# Fitting a nanobody to ribosomal protein uL23

How does a binder hold a surface where greasy side chains lie among charged ones? Burying hydrocarbon is favorable, but any charge or backbone group stripped of water along the way needs a new partner. That was the problem posed by this site on large ribosomal subunit protein uL23.

The target sequence: MEARDILRKPIVTEKTMALLEDNKYSFLVDIKANKSEIKKAVEQIFKVKVEKVNTLIVKGKPKRVRNSVGRTSDVKKAIVKLREGDKIELFEGI

The starting nanobody: EVQLVESGGGVVQPGGSLRLSCVASRITVRDNIMAWYRQTPGNQRDWLATIWFGGYTMYADSVKGRFTVSRDNAKNTVYLQMNSLRPEDTALYYCRDITNNYWGQGTLVTVSS

This is the structural model for those sequences.
Amino acid sequence: MEARDILRKPIVTEKTMALLEDNKYSFLVDIKANKSEIKKAVEQIFKVKVEKVNTLIVKGKPKRVRNSVGRTSDVKKAIVKLREGDKIELFEGI
Amino acid sequence: EVQLVESGGGVVQPGGSLRLSCVASRITVRDNIMAWYRQTPGNQRDWLATIWFGGYTMYADSVKGRFTVSRDNAKNTVYLQMNSLRPEDTALYYCRDITNNYWGQGTLVTVSS
């Protein structure tokens, strides 16, 4: 799985922005990606060293699809802690 | 070496619209995180909008609803559509490849009656 397919988007909330003080970055990731793949993807794309990856899965919710009820997709969130001295400038200037 | 070339700046009346273009070379805009910034004299560059390599977009509060970032992957070009322009939007506008940390030269937008 290509690194750009693993990292879907940044997660920007009041809570995730506070984590930046701890050098922790939050992303929505491909649900099939494991911690090792996420670490490699972040390191490859942003040219940084990752110390730790934590993940969690958020279950999909019911939704209406024409004459039936379906579900939104499950999503995986990752919190990635970078080595001291490394940063991702994506969130600077926001 | 990556080159980003902005164009489309000019003089426009308040309430008008402009579309800025940023043509990239030696990178693929689809594969990178691309952004627009602006700068007035004596101030730091202000972030305006970002387009993620998967197509996700983000905007500064000051431009939400008025500016739209987009791209044409076939032309390797990023756009900034600016609507409802105000005199305070007068600035030098820059394209940035955030992933590789390259900047364009800027294109001047002047909003004046």

Nothing was measured in a lab: structures were predicted, and each effect was called from a model's rating of the interface. Numbering ran sequentially along each chain, without an antibody scheme.

At the start, the binder's CDR1 met target R4, F46 and L90, while CDR2 lay along the stretch from L7 to P10. CDR3 reached the target's helical residues I45, E89 and L90. Each design was made from the best one so far, which we will call the reference, and compared with it.

## CDR1 and CDR2 against the helices and strand

We began with D31E in CDR1 and F53L in CDR2, a design that scored far below the starting nanobody. Binder D31 had rested against target R4, and the ring of F53 against R4, L7 and I45. The altered nanobody could not be placed reliably, so there were no new contacts to read. Losing the broad ring may have mattered, but neither substitution was tested alone.

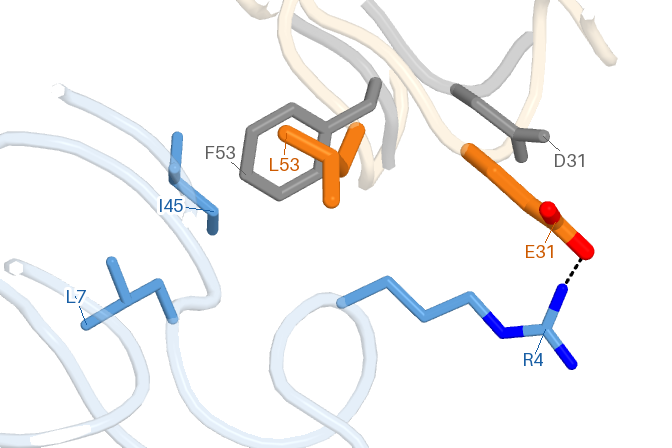
F53L and D31E are shown near target R4, L7 and I45, with old side chains gray, new ones orange and target residues blue. The close-ups each come from a single predicted structure, whose polar contacts are dashed; the discussion ignores those that don't recur across predictions.

Pairing I33F in CDR1 with Y56W in CDR2 gave a poorer predicted binder. Isoleucine had touched target F46 and L90, whereas phenylalanine reached only L90. Tryptophan covered target K9 and P10 as tyrosine had. Binder W52 and I98 both lost L90, suggesting that the added bulk disturbed the packing, despite new contacts with target F46 and F91.

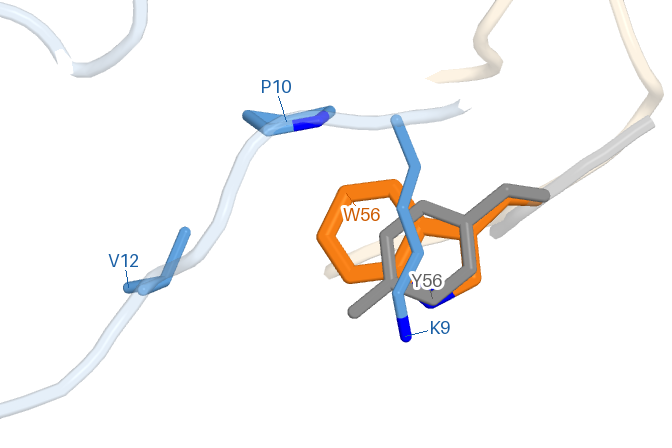
Y56W is shown beside target K9, P10 and V12.

G54N, in CDR2, scored above the starting nanobody and became the reference. Glycine had made no lasting contact, but asparagine hydrogen-bonded to the backbone of target R8, while binder W52 gave up its own bond there and gained packing on target L7. An amide suits an exposed strand backbone, which plausibly explained the gain. Binder W47 and M58 also picked up target G93 and P10, respectively.

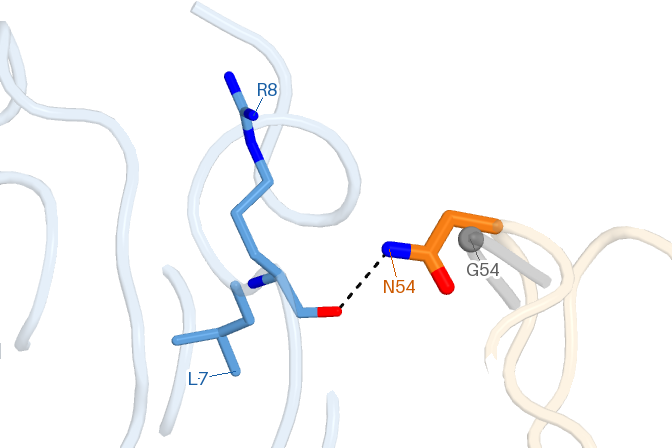
G54N is shown with target L7 and R8.

Back in CDR1, D31N scored about level with the reference and was not kept. Both residues lay against target R4 and hydrogen-bonded to it through their own backbone. The negative charge therefore seemed to add little, even beside an arginine.

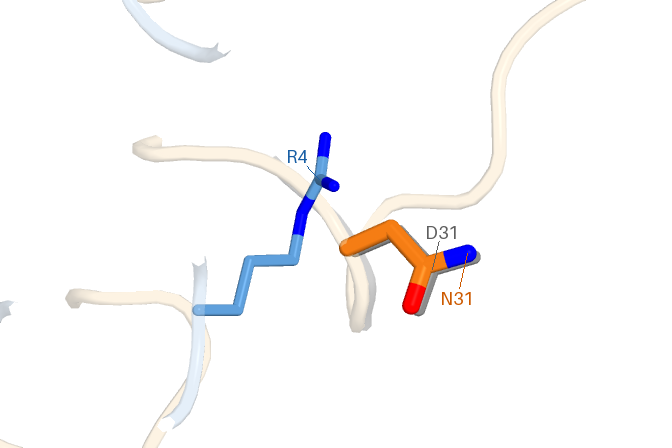
D31N is shown next to target R4.

The I33T design was a far poorer predicted binder. In this reference, isoleucine leaned on target F46; threonine found no steady partner. The loop's contacts shifted too: binder D31 traded its backbone bond for a salt bridge with target R4, and binder R30 bonded to R4 while bringing a like charge close. A smaller, polar side chain probably could not anchor CDR1 on the hydrophobic patch.

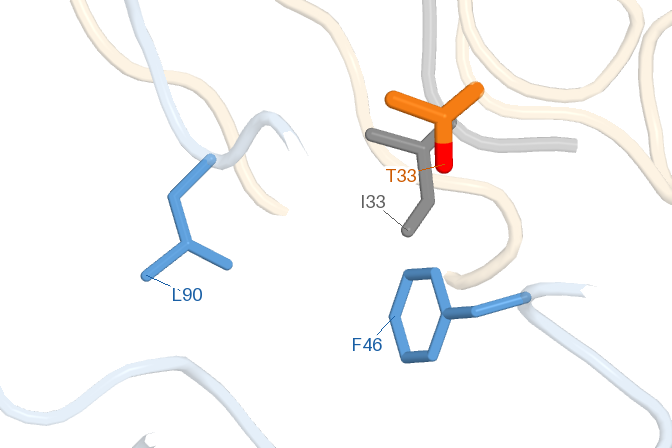
I33T is shown with target F46 and L90.

## Around target L90 and I45

With T50H in CDR2, the design scored above the reference and replaced it. Threonine had only grazed target L90, and the larger histidine packed against it. Meanwhile, binder M58 moved from target P10 to V12, and W47 lost target G93. The ring may have filled this space better, although its direct contact could not be separated from the shifts around it.

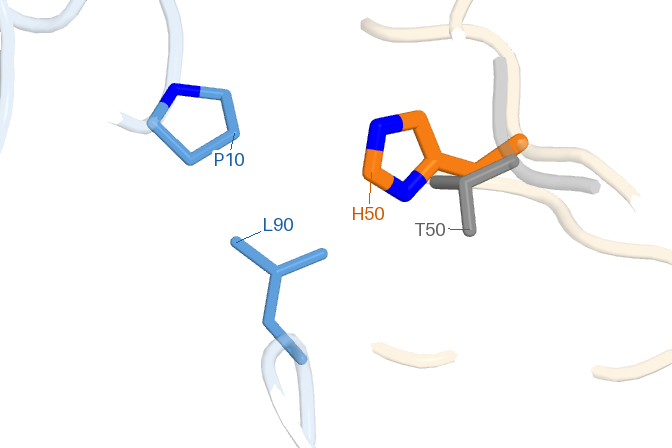
T50H is shown near target P10 and L90.

Trimming CDR1 with I33V made a poorer predicted binder. Isoleucine here spanned target F46 and L90, while valine, a carbon shorter, held only F46. Binder H50 gained a hydrogen bond to the L90 backbone, but W52 lost target L7. Hydrophobic character alone was apparently insufficient without the reach.

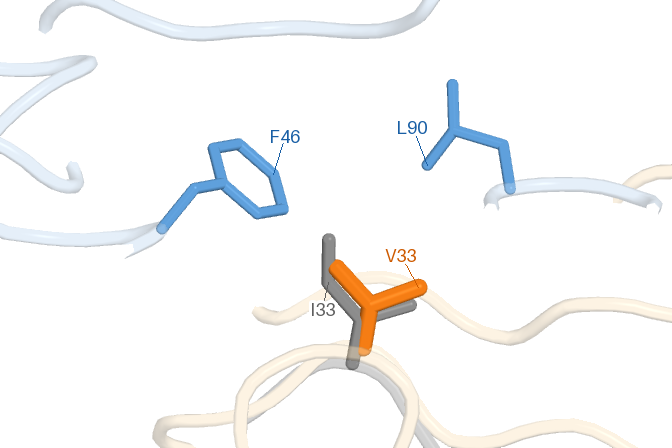
I33V is shown beside target F46 and L90.

Next came F53W in CDR2 with I98L in CDR3, a better predicted binder, and both substitutions were carried forward. Phenylalanine had packed against target R4 and I45. Tryptophan kept those, added L7, and hydrogen-bonded to the backbone of R4 and L7; its ring carries an NH donor that phenylalanine lacks. Leucine met target L90 as isoleucine had, binder T99 gained target I45, and H50 eased away from L90. The contacts pointed toward tryptophan, but no design isolated its share.

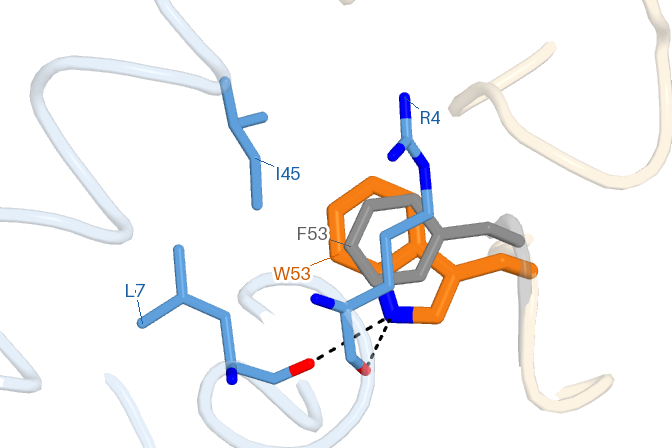
F53W is shown among target R4, L7 and I45.

H50I scored below this new reference. Histidine by now only brushed target P10 and L90, whereas isoleucine packed against L90, and binder W52 gained hydrogen bonds to the backbone of target L7 and R8. Those contacts did not explain the drop, and they cautioned against crediting histidine's earlier gain simply to touching L90.

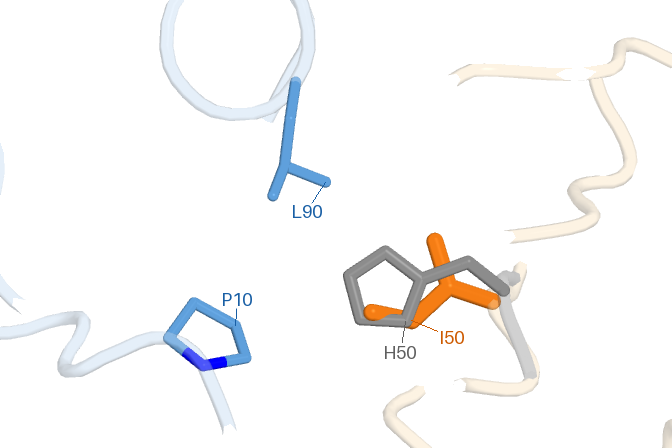
H50I is shown with target P10 and L90.

## The strand face and the charged rim

Two CDR2 substitutions together, W52I and N54T, scored far below the reference. Tryptophan had spread across target L7, R8, K9, P10, F27 and L90; isoleucine reached only K9. Threonine preserved the bond to the R8 backbone, so loss of the large ring was the likelier cause. Binder W53 also lost target L7, and L98 lost target L90, as though W52 had supported its neighbors.

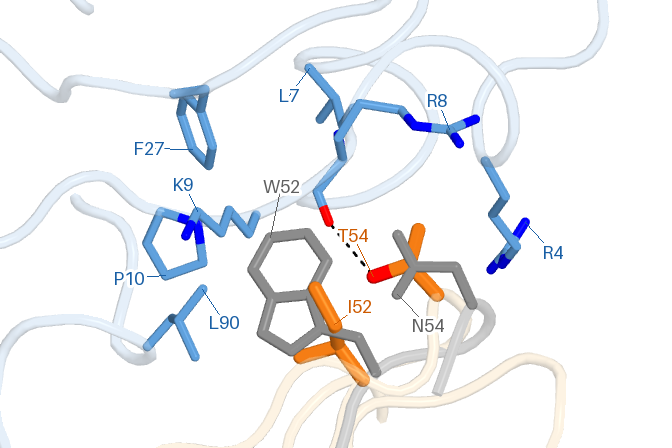
W52I and N54T are shown with target R4, L7, R8, K9, P10, F27 and L90.

In CDR3, N101H was neither a better nor a poorer predicted binder, so asparagine stayed. It had scarcely reached target E89, while histidine packed against that glutamate and hydrogen-bonded to it. Why no gain? Perhaps the new bond merely replaced bonds to water, as often happens at an exposed edge.

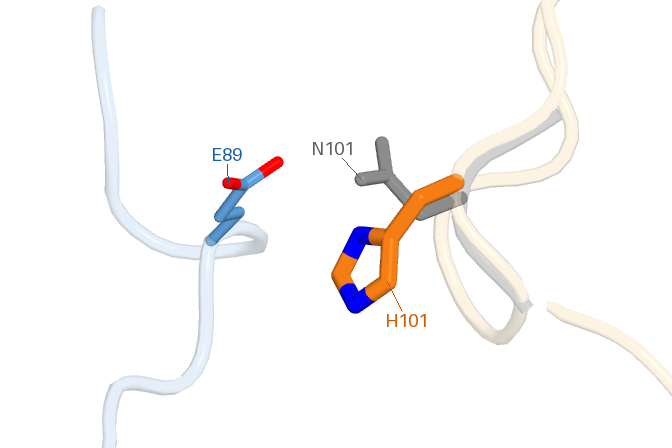
N101H is shown next to target E89.

D31S scored about the same as the reference, which stayed in place. Serine retained both the packing and the backbone-mediated bond to target R4. Taken with D31N, this suggested that the main chain did much of the work at this CDR1 position.

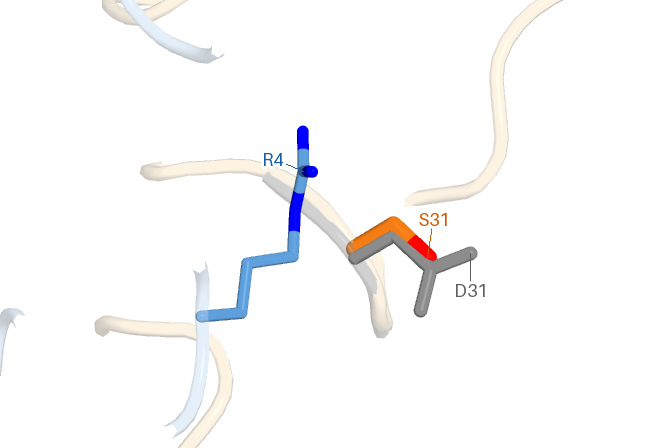
D31S is shown beside target R4.

## Target F46, E89 and L90, with the neighboring strand

Combining Y56G in CDR2 with L98F in CDR3 produced a far poorer predicted binder. Glycine gave up the tyrosine's packing on target K9 and P10. Phenylalanine extended the leucine's contact from target L90 to F46 and E89, yet binder W53 lost target L7 and T99 lost target I45. Uncovering the strand, crowding the helices, or both could have been responsible.

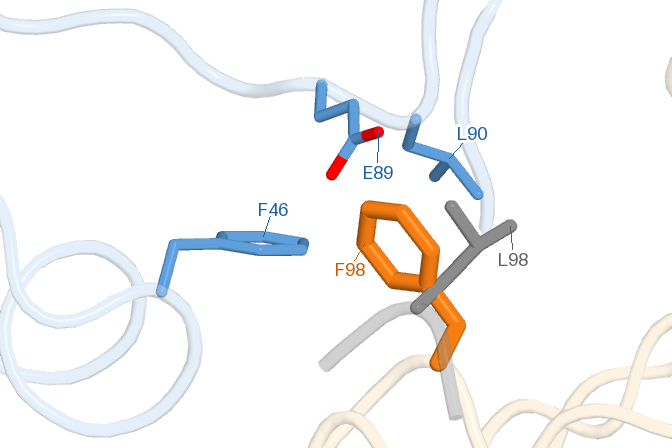
L98F is shown among target F46, E89 and L90.

I33F, now on its own, scored far below the reference. As before, phenylalanine kept target L90 and lost F46. Binder W52 gained bonds to the target backbone but came off L90, while Y56 lost target P10 and T99 lost target I45. Such scattered losses suggested a ring too bulky for the space that isoleucine occupied.

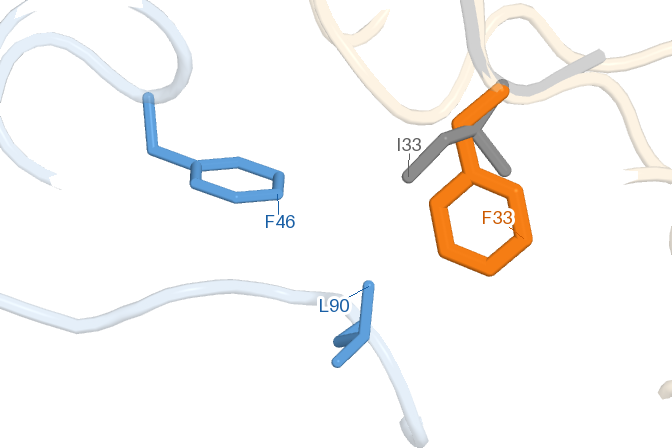
I33F is shown with target F46 and L90.

The design carrying I33L and N54G was a much poorer predicted binder. Leucine, though the same size as isoleucine, touched target L90 without F46, and the return to glycine removed the bond to the R8 backbone. Binder D31 and L98 also lost their packing on target R4 and L90, respectively. Glycine had already scored below asparagine, so the different branching of leucine could not take all the blame.

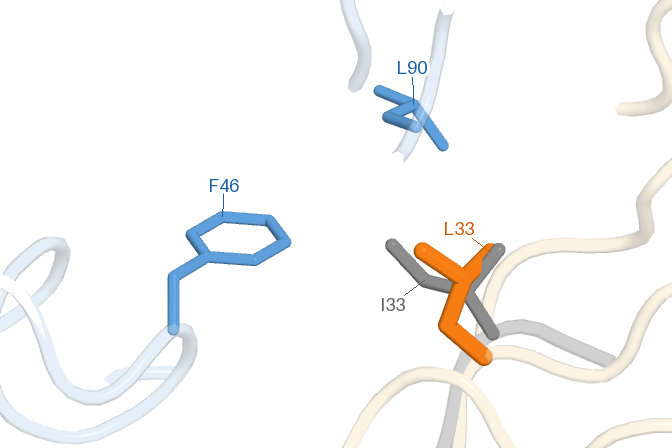
I33L is shown near target F46 and L90.

Y56F in CDR2 with R96E in CDR3 scored below the reference. Phenylalanine preserved the tyrosine's packing on target K9 and P10, but glutamate lost the arginine's salt bridge to target E89 and found no other steady contact. The charge reversal was the more plausible cause, though the missing hydroxyl was not tested separately.

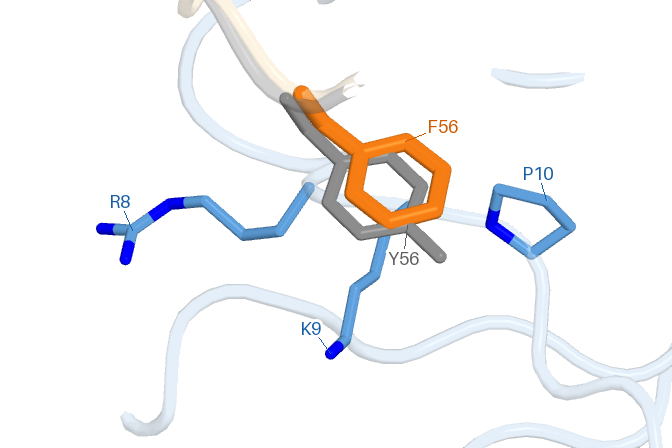
Y56F is shown beside target R8, K9 and P10.

## The whole interface

The best design overall carried T50H, F53W, G54N and I98L. It scored far above the starting nanobody, and its interface was predicted with confidence.

Its sequence: EVQLVESGGGVVQPGGSLRLSCVASRITVRDNIMAWYRQTPGNQRDWLAHIWWNGYTMYADSVKGRFTVSRDNAKNTVYLQMNSLRPEDTALYYCRDLTNNYWGQGTLVTVSS

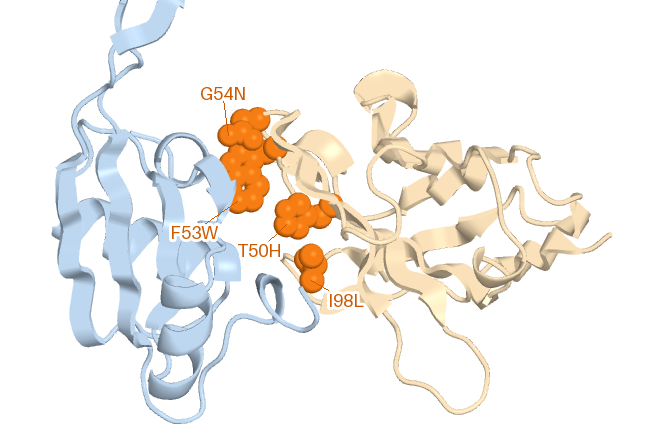
The final complex is shown with the target pale blue, the binder pale orange and side chains that differ from the start as orange spheres.

So what did this target want? The predictions favored an aromatic CDR2 with well-placed hydrogen-bonding groups. Binder W52 covered the target's strand face and reached L90, W53 combined packing with backbone bonds at target R4 and L7, N54 bonded to the R8 backbone, and Y56 covered K9 and P10. At binder position 50, histidine was preferred to threonine or isoleucine, for reasons the contacts left unclear.

On the hydrophobic patch, the predictions favored isoleucine at binder position 33, bridging target F46 and L90; shorter, polar and aromatic replacements each scored below it. In CDR3, the favored design had an aliphatic residue at 98 against target L90 and a positive charge at 96 opposite E89. Binder position 31 tolerated asparagine or serine, and 101 tolerated histidine, without benefit.

The predictions argued against reshaping binder I33 and, less directly because the substitutions came in pairs, against removing the rings at 52, 53 or 56 or reversing the charge at 96. They favored closely fitted hydrophobic side chains, with polar groups placed where the target's backbone offered a partner.